# Antibody Fv design against a Devosia cupin

The target is a Cupin 2 conserved barrel domain-containing protein from unclassified Devosia.

Target sequence: MPKIDNSQPAGFDIPGVRFTPIASPSRGSSETGVWRARVEPGHEGVRHHMTREEIIVAVGGEGFVRTERGSEALKPGDAYAVPAFTEFELVAAPDVAFEVMVVLPVGGRAVVGSEPPFVPPWSA

Starting Fv, numbered sequentially along each chain: VH: QVQLVQSGAEVKKPGSSVKVSCKVSGGTLYFFATNWVRQAPGQGLEWMGRIFLILNTTNYAQKFQGRVTITADESTSTAYMELSSLRSEDTAVYYCARHGYGSGLAIWGQGTMVTVSS VL: DIQMTQSPSSLSASVGDRVTITCQASQDISDNLNWYQHKPGKAPNLLISDATSLQTGVPSRFSGSGSGTHFTFTISSLQPEDIATYYCQHLDDTSPTTFGQGTKLEIK

This is the structural model for those sequences.
């Protein structure tokens, strides 16, 4: 299939986090979603789970995948496979932004606490 | 650690409007619904409505439909509730509230007293 | 909208007594019911979520039970600090939430 043109990137900004879509149903893929996330230092993280396995690939800075079992540090080149229905959060190191690429099957939904499940807008 | 900090008390005349703010501190607004609840003197708790930015939804209790407007500004992590055409029976303490990570409204603002009098 | 009816509207009991408050929903709400304690001058305090789940830090004398349309909130041994108004609340992901009218609890 054709190249996905990201020369005009959409951005989804919330305080302390920027999401940048790369591939999704609206951006040329049918089965696999890919986006970048940049997490700033001082962002508290948001505990959540996905309804499908999510792979997190560190590409810049330093940070952690934090779960009920503890924290795993990720440096550029490291990856973390988060199983479906596993609570986690991404947290930047204290002094440097954490940049990741995130891979999720199309149709995967996020769940935060007891709020309704949602398809992340950056993966739609 | 997450706190909801509301704007201060207000005194309003009948027929006017009031807009109460609710700022999220130590957390995020975007991924949690912000609910508004009031209590008039001698009355019970009344849910007024909520806003949930990630789904881009706003819901209002039937009683307040048409008079209440709930908005949010994610750049400042602040939700707002505006109640128009105020009457004396709108005198109440107004709270914002949200879930923690469990079910139920675990996190509450300190409350904003709104007094409607001539 | 789903209506929540609490019973009784007010209650007077002695320290050490077992206190029971009930809440009835106008339609089946599964276990989507929460219990709050509200004292004058303070924000409401969530005690129990999802009918039975005790919040962190809430004393074990508080409990909840029920599902469907009938729910029960119990204080196994009333303490002086439990003077408050108690509210049930229906909450689910598809409809506006509603509170019961409240039960004012006093110590005699």

All structures and outcomes here are computed predictions, and binding was never measured.

1. VH L29F with VH H99L gives a predicted gain over the starting design. In CDR-H3, L99 trades histidine's hydrogen bond to target S114 for packing against S114 and E115. Position 29 has no persistent target contact either way. Nearby, VH F32 picks up target E115 while VH Y101 loses target V112. The pair becomes the reference, the best design so far.

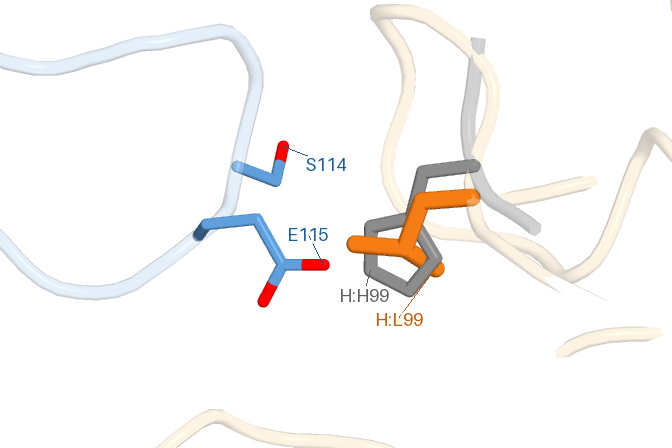
VH H99L beside target S114 and E115, with the old side chain gray, the new one orange and target residues blue. In every panel, a dashed line is a polar contact in that particular model; the description keeps to bonds found in a majority of the models.

2. The combination of VH L99K, VL L33V and VL D93H ranks higher and is carried forward. K99 hydrogen-bonds to the side chain and backbone of target S114 and forms a salt bridge with E115. In CDR-L3, H93 keeps target P116 and adds contacts with S114 and E115, while VL V33 makes no lasting contact. Adding a cation and removing a carboxylate plausibly suits this acidic spot, though neither effect is isolated.

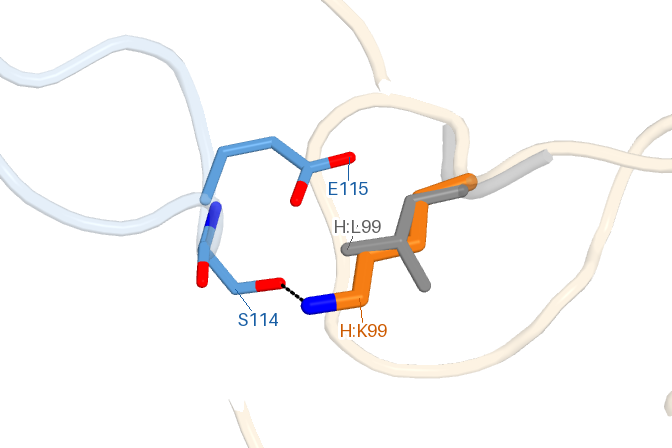
VH L99K with target S114 and E115.

3. VH G27R and VH S103D leave the ranking essentially unchanged. R27 reaches target G16 and the E40 backbone, where glycine only grazed P15, H43 and V46, and D103 sits more closely against target S114. These added contacts bring no apparent net benefit, and the reference stays.

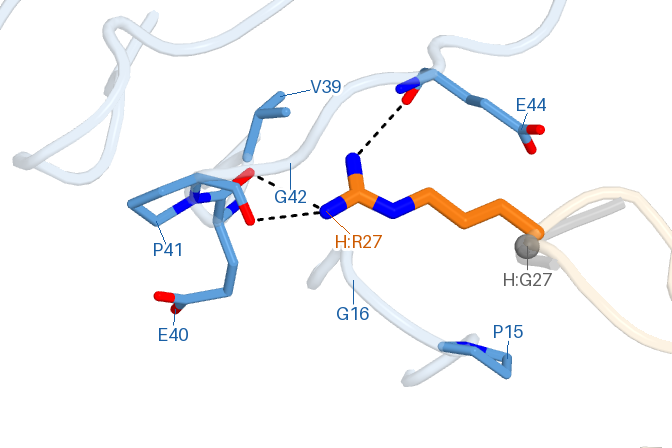
VH G27R near target P15, G16 and E40.

4. Together, VH F31M, F52L and Y101L produce a large predicted loss. The variant cannot be placed reliably, so only the old contacts can guide us. F31 lay against target I14, V46, V112, F118 and W122, F52 against E115 and P116, and Y101 against R47 and G113. Removing these rings at once probably costs too much complementary surface.

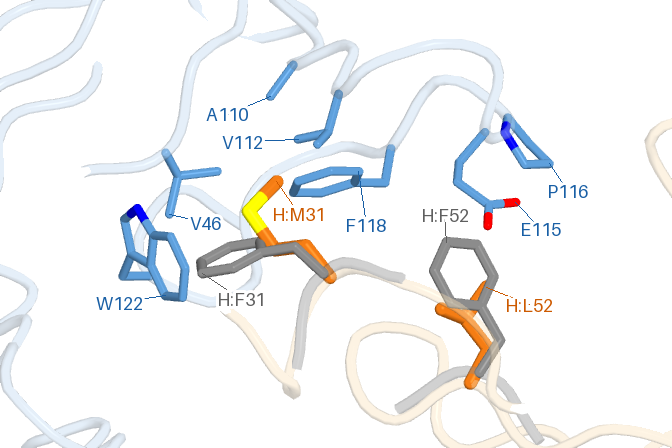
VH F31M and F52L laid onto the reference pose, near target V46, V112, P116, F118 and W122.

5. VH I54N, K99D and Y101E rank far lower, with no dependable binding mode. I54 covered target F118, P121 and W122, a nonpolar surface that asparagine should suit poorly. Aspartate at 99 would put a negative charge beside target E115, and glutamate at 101 gives up the ring that lay along target R47. Any of these could contribute.

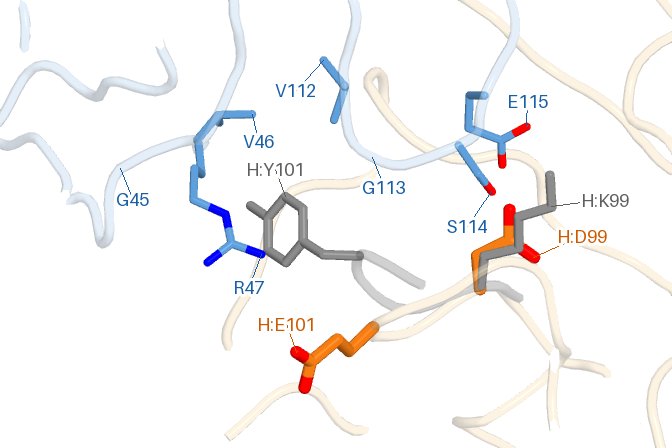
VH Y101E and K99D laid onto the reference pose, near target R47, S114 and E115.

6. VH F52L with VH I54V is predicted to stabilize the complex, and becomes the reference. In CDR-H2, L52 keeps target P116 but releases E115, and V54 keeps F118 and P121 but releases W122. The salt bridge from VH K99 also disappears. The contacts do not explain the gain, although smaller side chains may seat more easily. F52L, also present in round 4, is evidently acceptable in this setting.

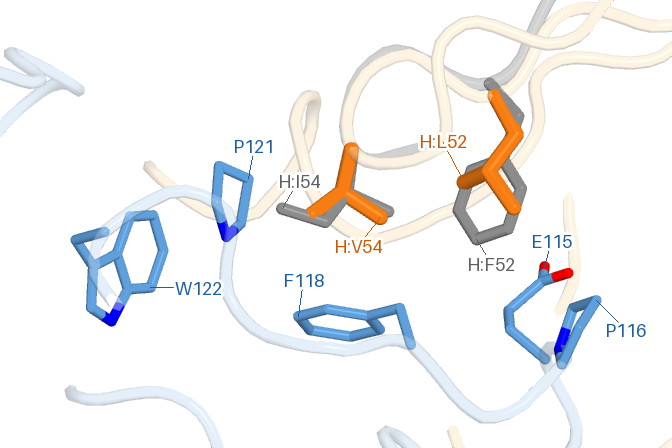
VH I54V and F52L with target P116, F118, P121 and W122.

7. Restoring earlier residues through VH V54I and K99H brings a large predicted loss. I54 regains target W122, but H99 only brushes S114 and E115, lacking lysine's hydrogen bonds, and VH L52 loses target P116. Those missing bonds are a likely cause, though isoleucine may also fit poorly alongside L52.

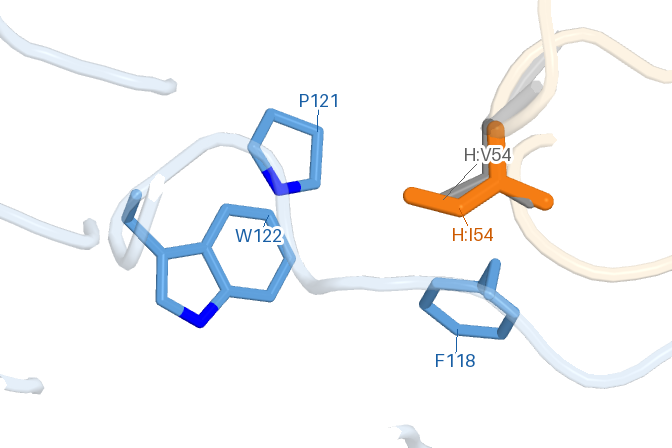
VH V54I against target F118, P121 and W122.

8. VH F32N, VH Y101T and VL H93N are predicted to destabilize the complex severely, and no trustworthy pose emerges. In the reference, F32 rests on target V112, H93 on P116, and Y101 on R47, whose backbone it also hydrogen-bonds. The short polar replacements probably cannot cover the same surfaces.

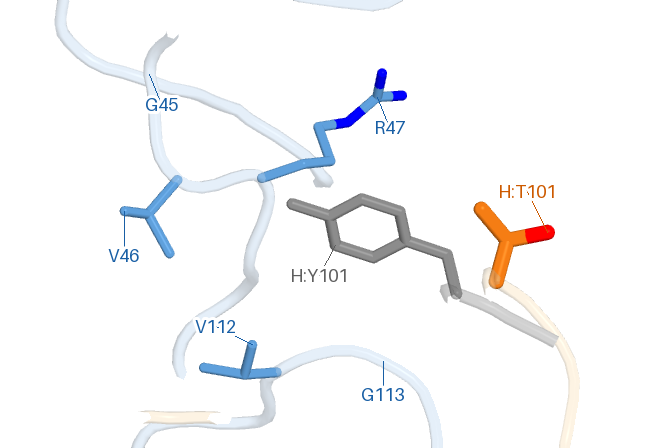
VH Y101T near target V46, R47 and V112.

9. With VH G27N, F31M and K99D, the design ranks far lower and its placement is uncertain. G27 had only glancing contacts, so the other substitutions are the stronger suspects. Methionine lacks the flat face that F31 presents to the target's hydrophobic patch, and aspartate reverses the charge beside target S114 and E115.

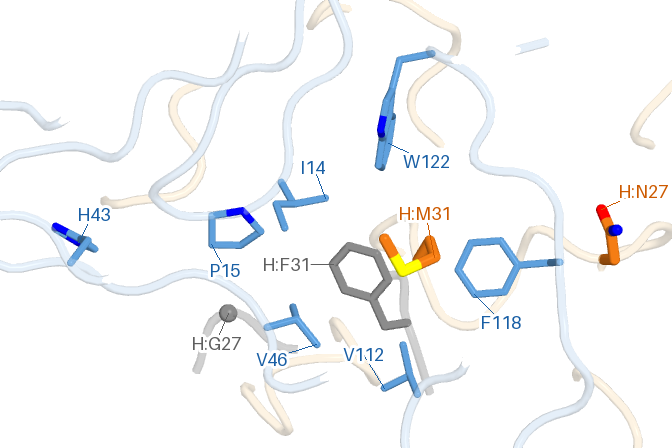
VH F31M and G27N near target I14, P15, V46, F118 and W122.

10. A large predicted loss follows VH F31I and G102N. I31 keeps target V112 and F118 but lets go of I14, V46 and W122, while N102 loses glycine's backbone hydrogen bond to target S114. Neighbors rearrange: VH T28 meets target I14, VH Y30 exchanges W122 for P121, and VH Y101 reaches V112. Hydrophobicity alone seems insufficient at 31, although the change at 102 confounds that reading.

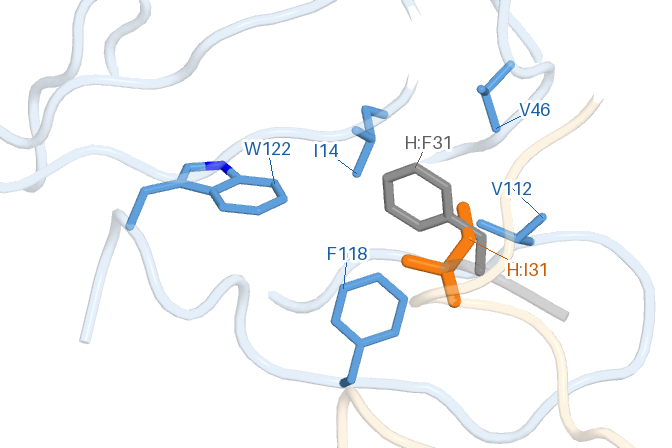
VH F31I amid target I14, V46, V112, F118 and W122.

11. VH Y30G with VH F32Y ranks far below the reference, without a credible pose. Glycine removes the ring that rested on target I14 and W122 and may loosen CDR-H1. Tyrosine adds a hydroxyl to the ring beside target V112, where it could be hard to accommodate.

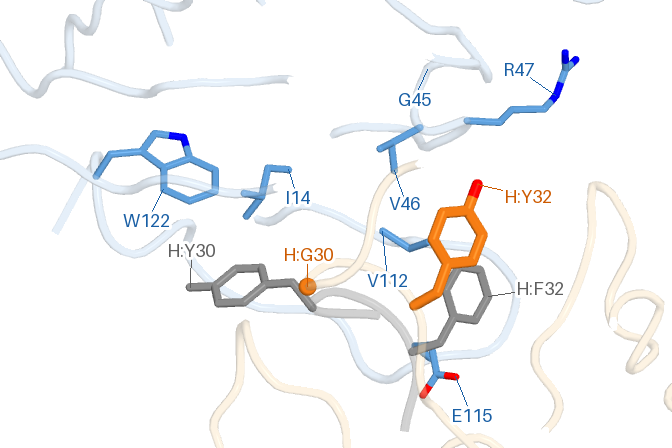
VH F32Y and Y30G near target I14, V112 and W122.

12. VH Y30K and F31L are predicted to destabilize the complex greatly. K30 leaves target I14 and W122 and merely skims P121, while L31 retains only F118. Much of CDR-H1's hydrophobic contact is gone, which suggests that this patch needs the breadth of aromatic rings.

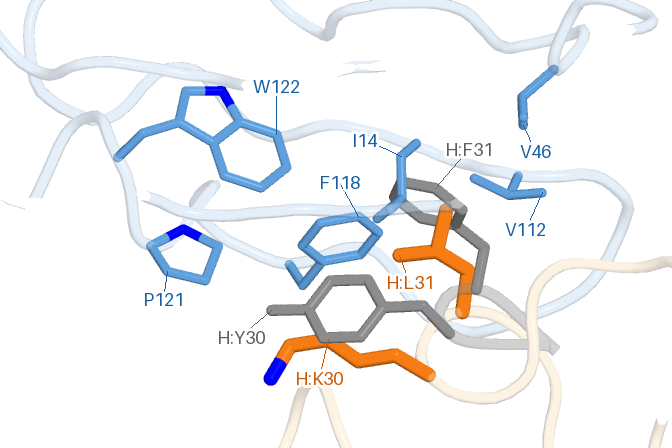
VH F31L and Y30K with target I14, F118, P121 and W122.

13. For VL H93Y with VL T97V, the prediction shows no appreciable change. Y93 lies against target P116 as histidine does in the reference, and position 97 has no regular target contact before or after. Either ring appears to serve against the proline, and the reference is retained.

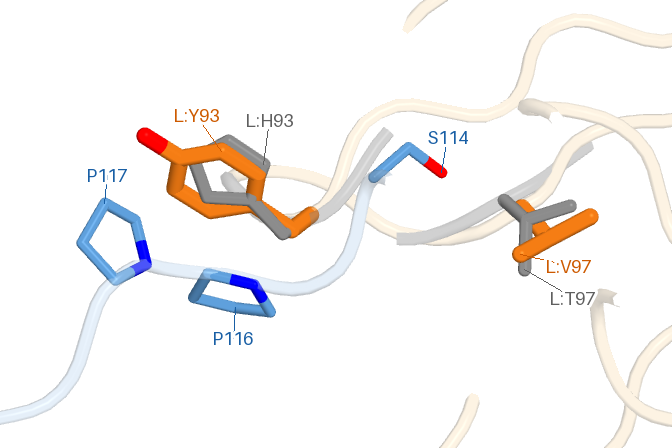
VL H93Y and T97V near target S114, P116 and P117.

14. VH L52I, K99M and G102R rank much lower. I52 makes only marginal contact with target E115 and P116, M99 rests against S114 and E115 without lysine's hydrogen bonds, and R102 loses the backbone bond to S114. The Fv shifts, separating VH Y30 from target W122 and breaking the hydrogen bond from VH Y101 to target R47. Disturbing CDR-H3 may therefore unsettle the wider interface.

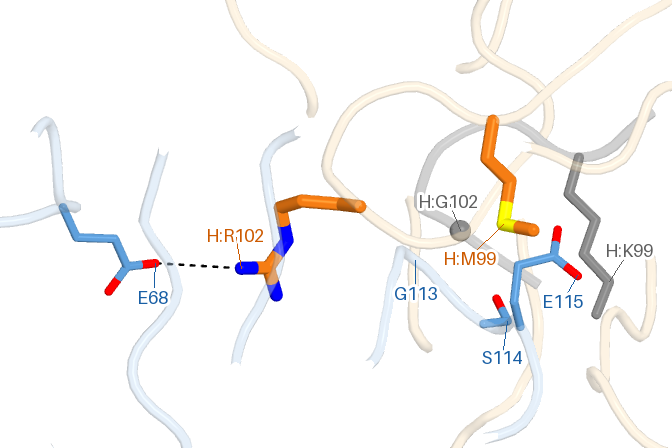
VH K99M and G102R near target G113, S114 and E115.

15. VH Y30L, G102Q and S103Y yield a large predicted loss. L30 gives up target W122 and scarcely reaches I14. Y103 gains packing on target S114, but Q102 loses the backbone hydrogen bond to it, and the pose moves. Asparagine, arginine and glutamine at 102 all lose this bond, suggesting a need for glycine's small size or backbone freedom.

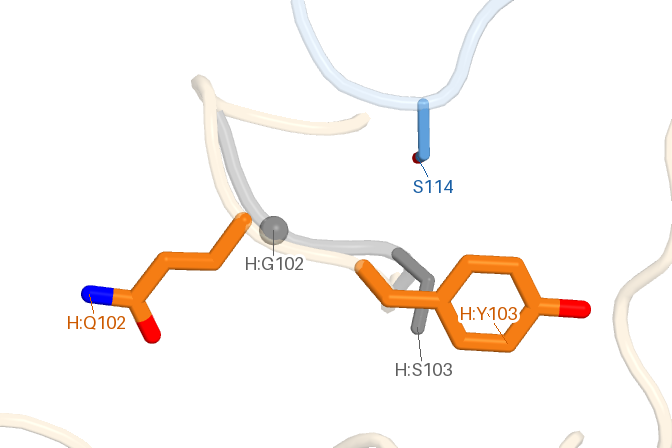
VH S103Y and G102Q beside target S114.

16. VH F31S, L55I and Y101T rank far lower, leaving the binding mode unresolved. Serine and threonine would vacate much of the space that F31 filled on the hydrophobic patch and Y101 filled beside target R47. L55 contacted target P116 and F118, but the effect of isoleucine's different branching cannot be separated out.

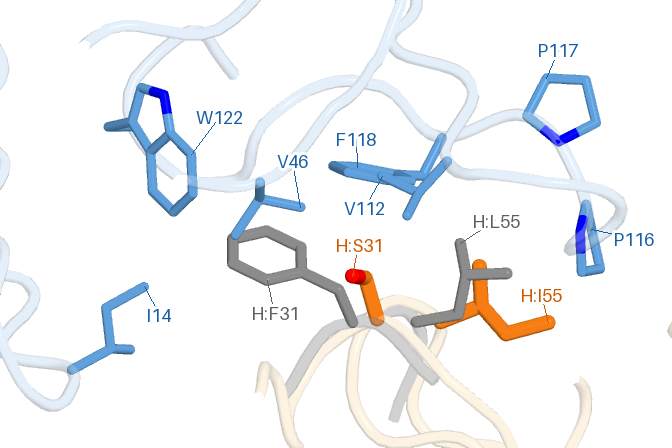
VH F31S and L55I laid onto the reference pose, near target V46, P116, F118 and W122.

The best design overall comes from round 6 and carries VH L29F, F52L, I54V and H99K with VL L33V and D93H. It ranks far higher than the start, and its interface is predicted with confidence.

Final sequence: VH: QVQLVQSGAEVKKPGSSVKVSCKVSGGTFYFFATNWVRQAPGQGLEWMGRILLVLNTTNYAQKFQGRVTITADESTSTAYMELSSLRSEDTAVYYCARKGYGSGLAIWGQGTMVTVSS VL: DIQMTQSPSSLSASVGDRVTITCQASQDISDNVNWYQHKPGKAPNLLISDATSLQTGVPSRFSGSGSGTHFTFTISSLQPEDIATYYCQHLDHTSPTTFGQGTKLEIK

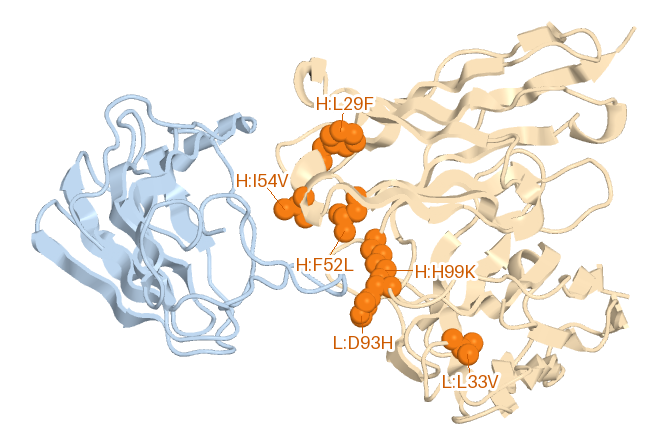
The final complex, with the target pale blue, the binder pale orange and side chains that differ from the start as orange spheres.

Every round combines substitutions, so preferences at single positions are inferences. The predictions favor aromatic rings in CDR-H1, with VH F31 spanning target I14, V46, V112, F118 and W122, flanked by VH Y30 and F32. Over target P116, F118 and P121 they favor modest aliphatic side chains, VH L52, V54 and L55, with histidine or tyrosine at VL 93 also covering P116.

Target S114 and E115 are best met by hydrogen bonds: VH K99 and the backbone of VH G102 engage S114, and the backbone of VH A33 engages E115. The lysine's salt bridge appears dispensable. VH Y101 supplies both packing and a hydrogen bond at target R47.

The predictions argue against replacing the rings at VH 30, 31 and 101 with nonaromatic residues, putting an acid at VH 99, or enlarging VH G102. Extra contacts from VH 27 and 103 show no predicted benefit.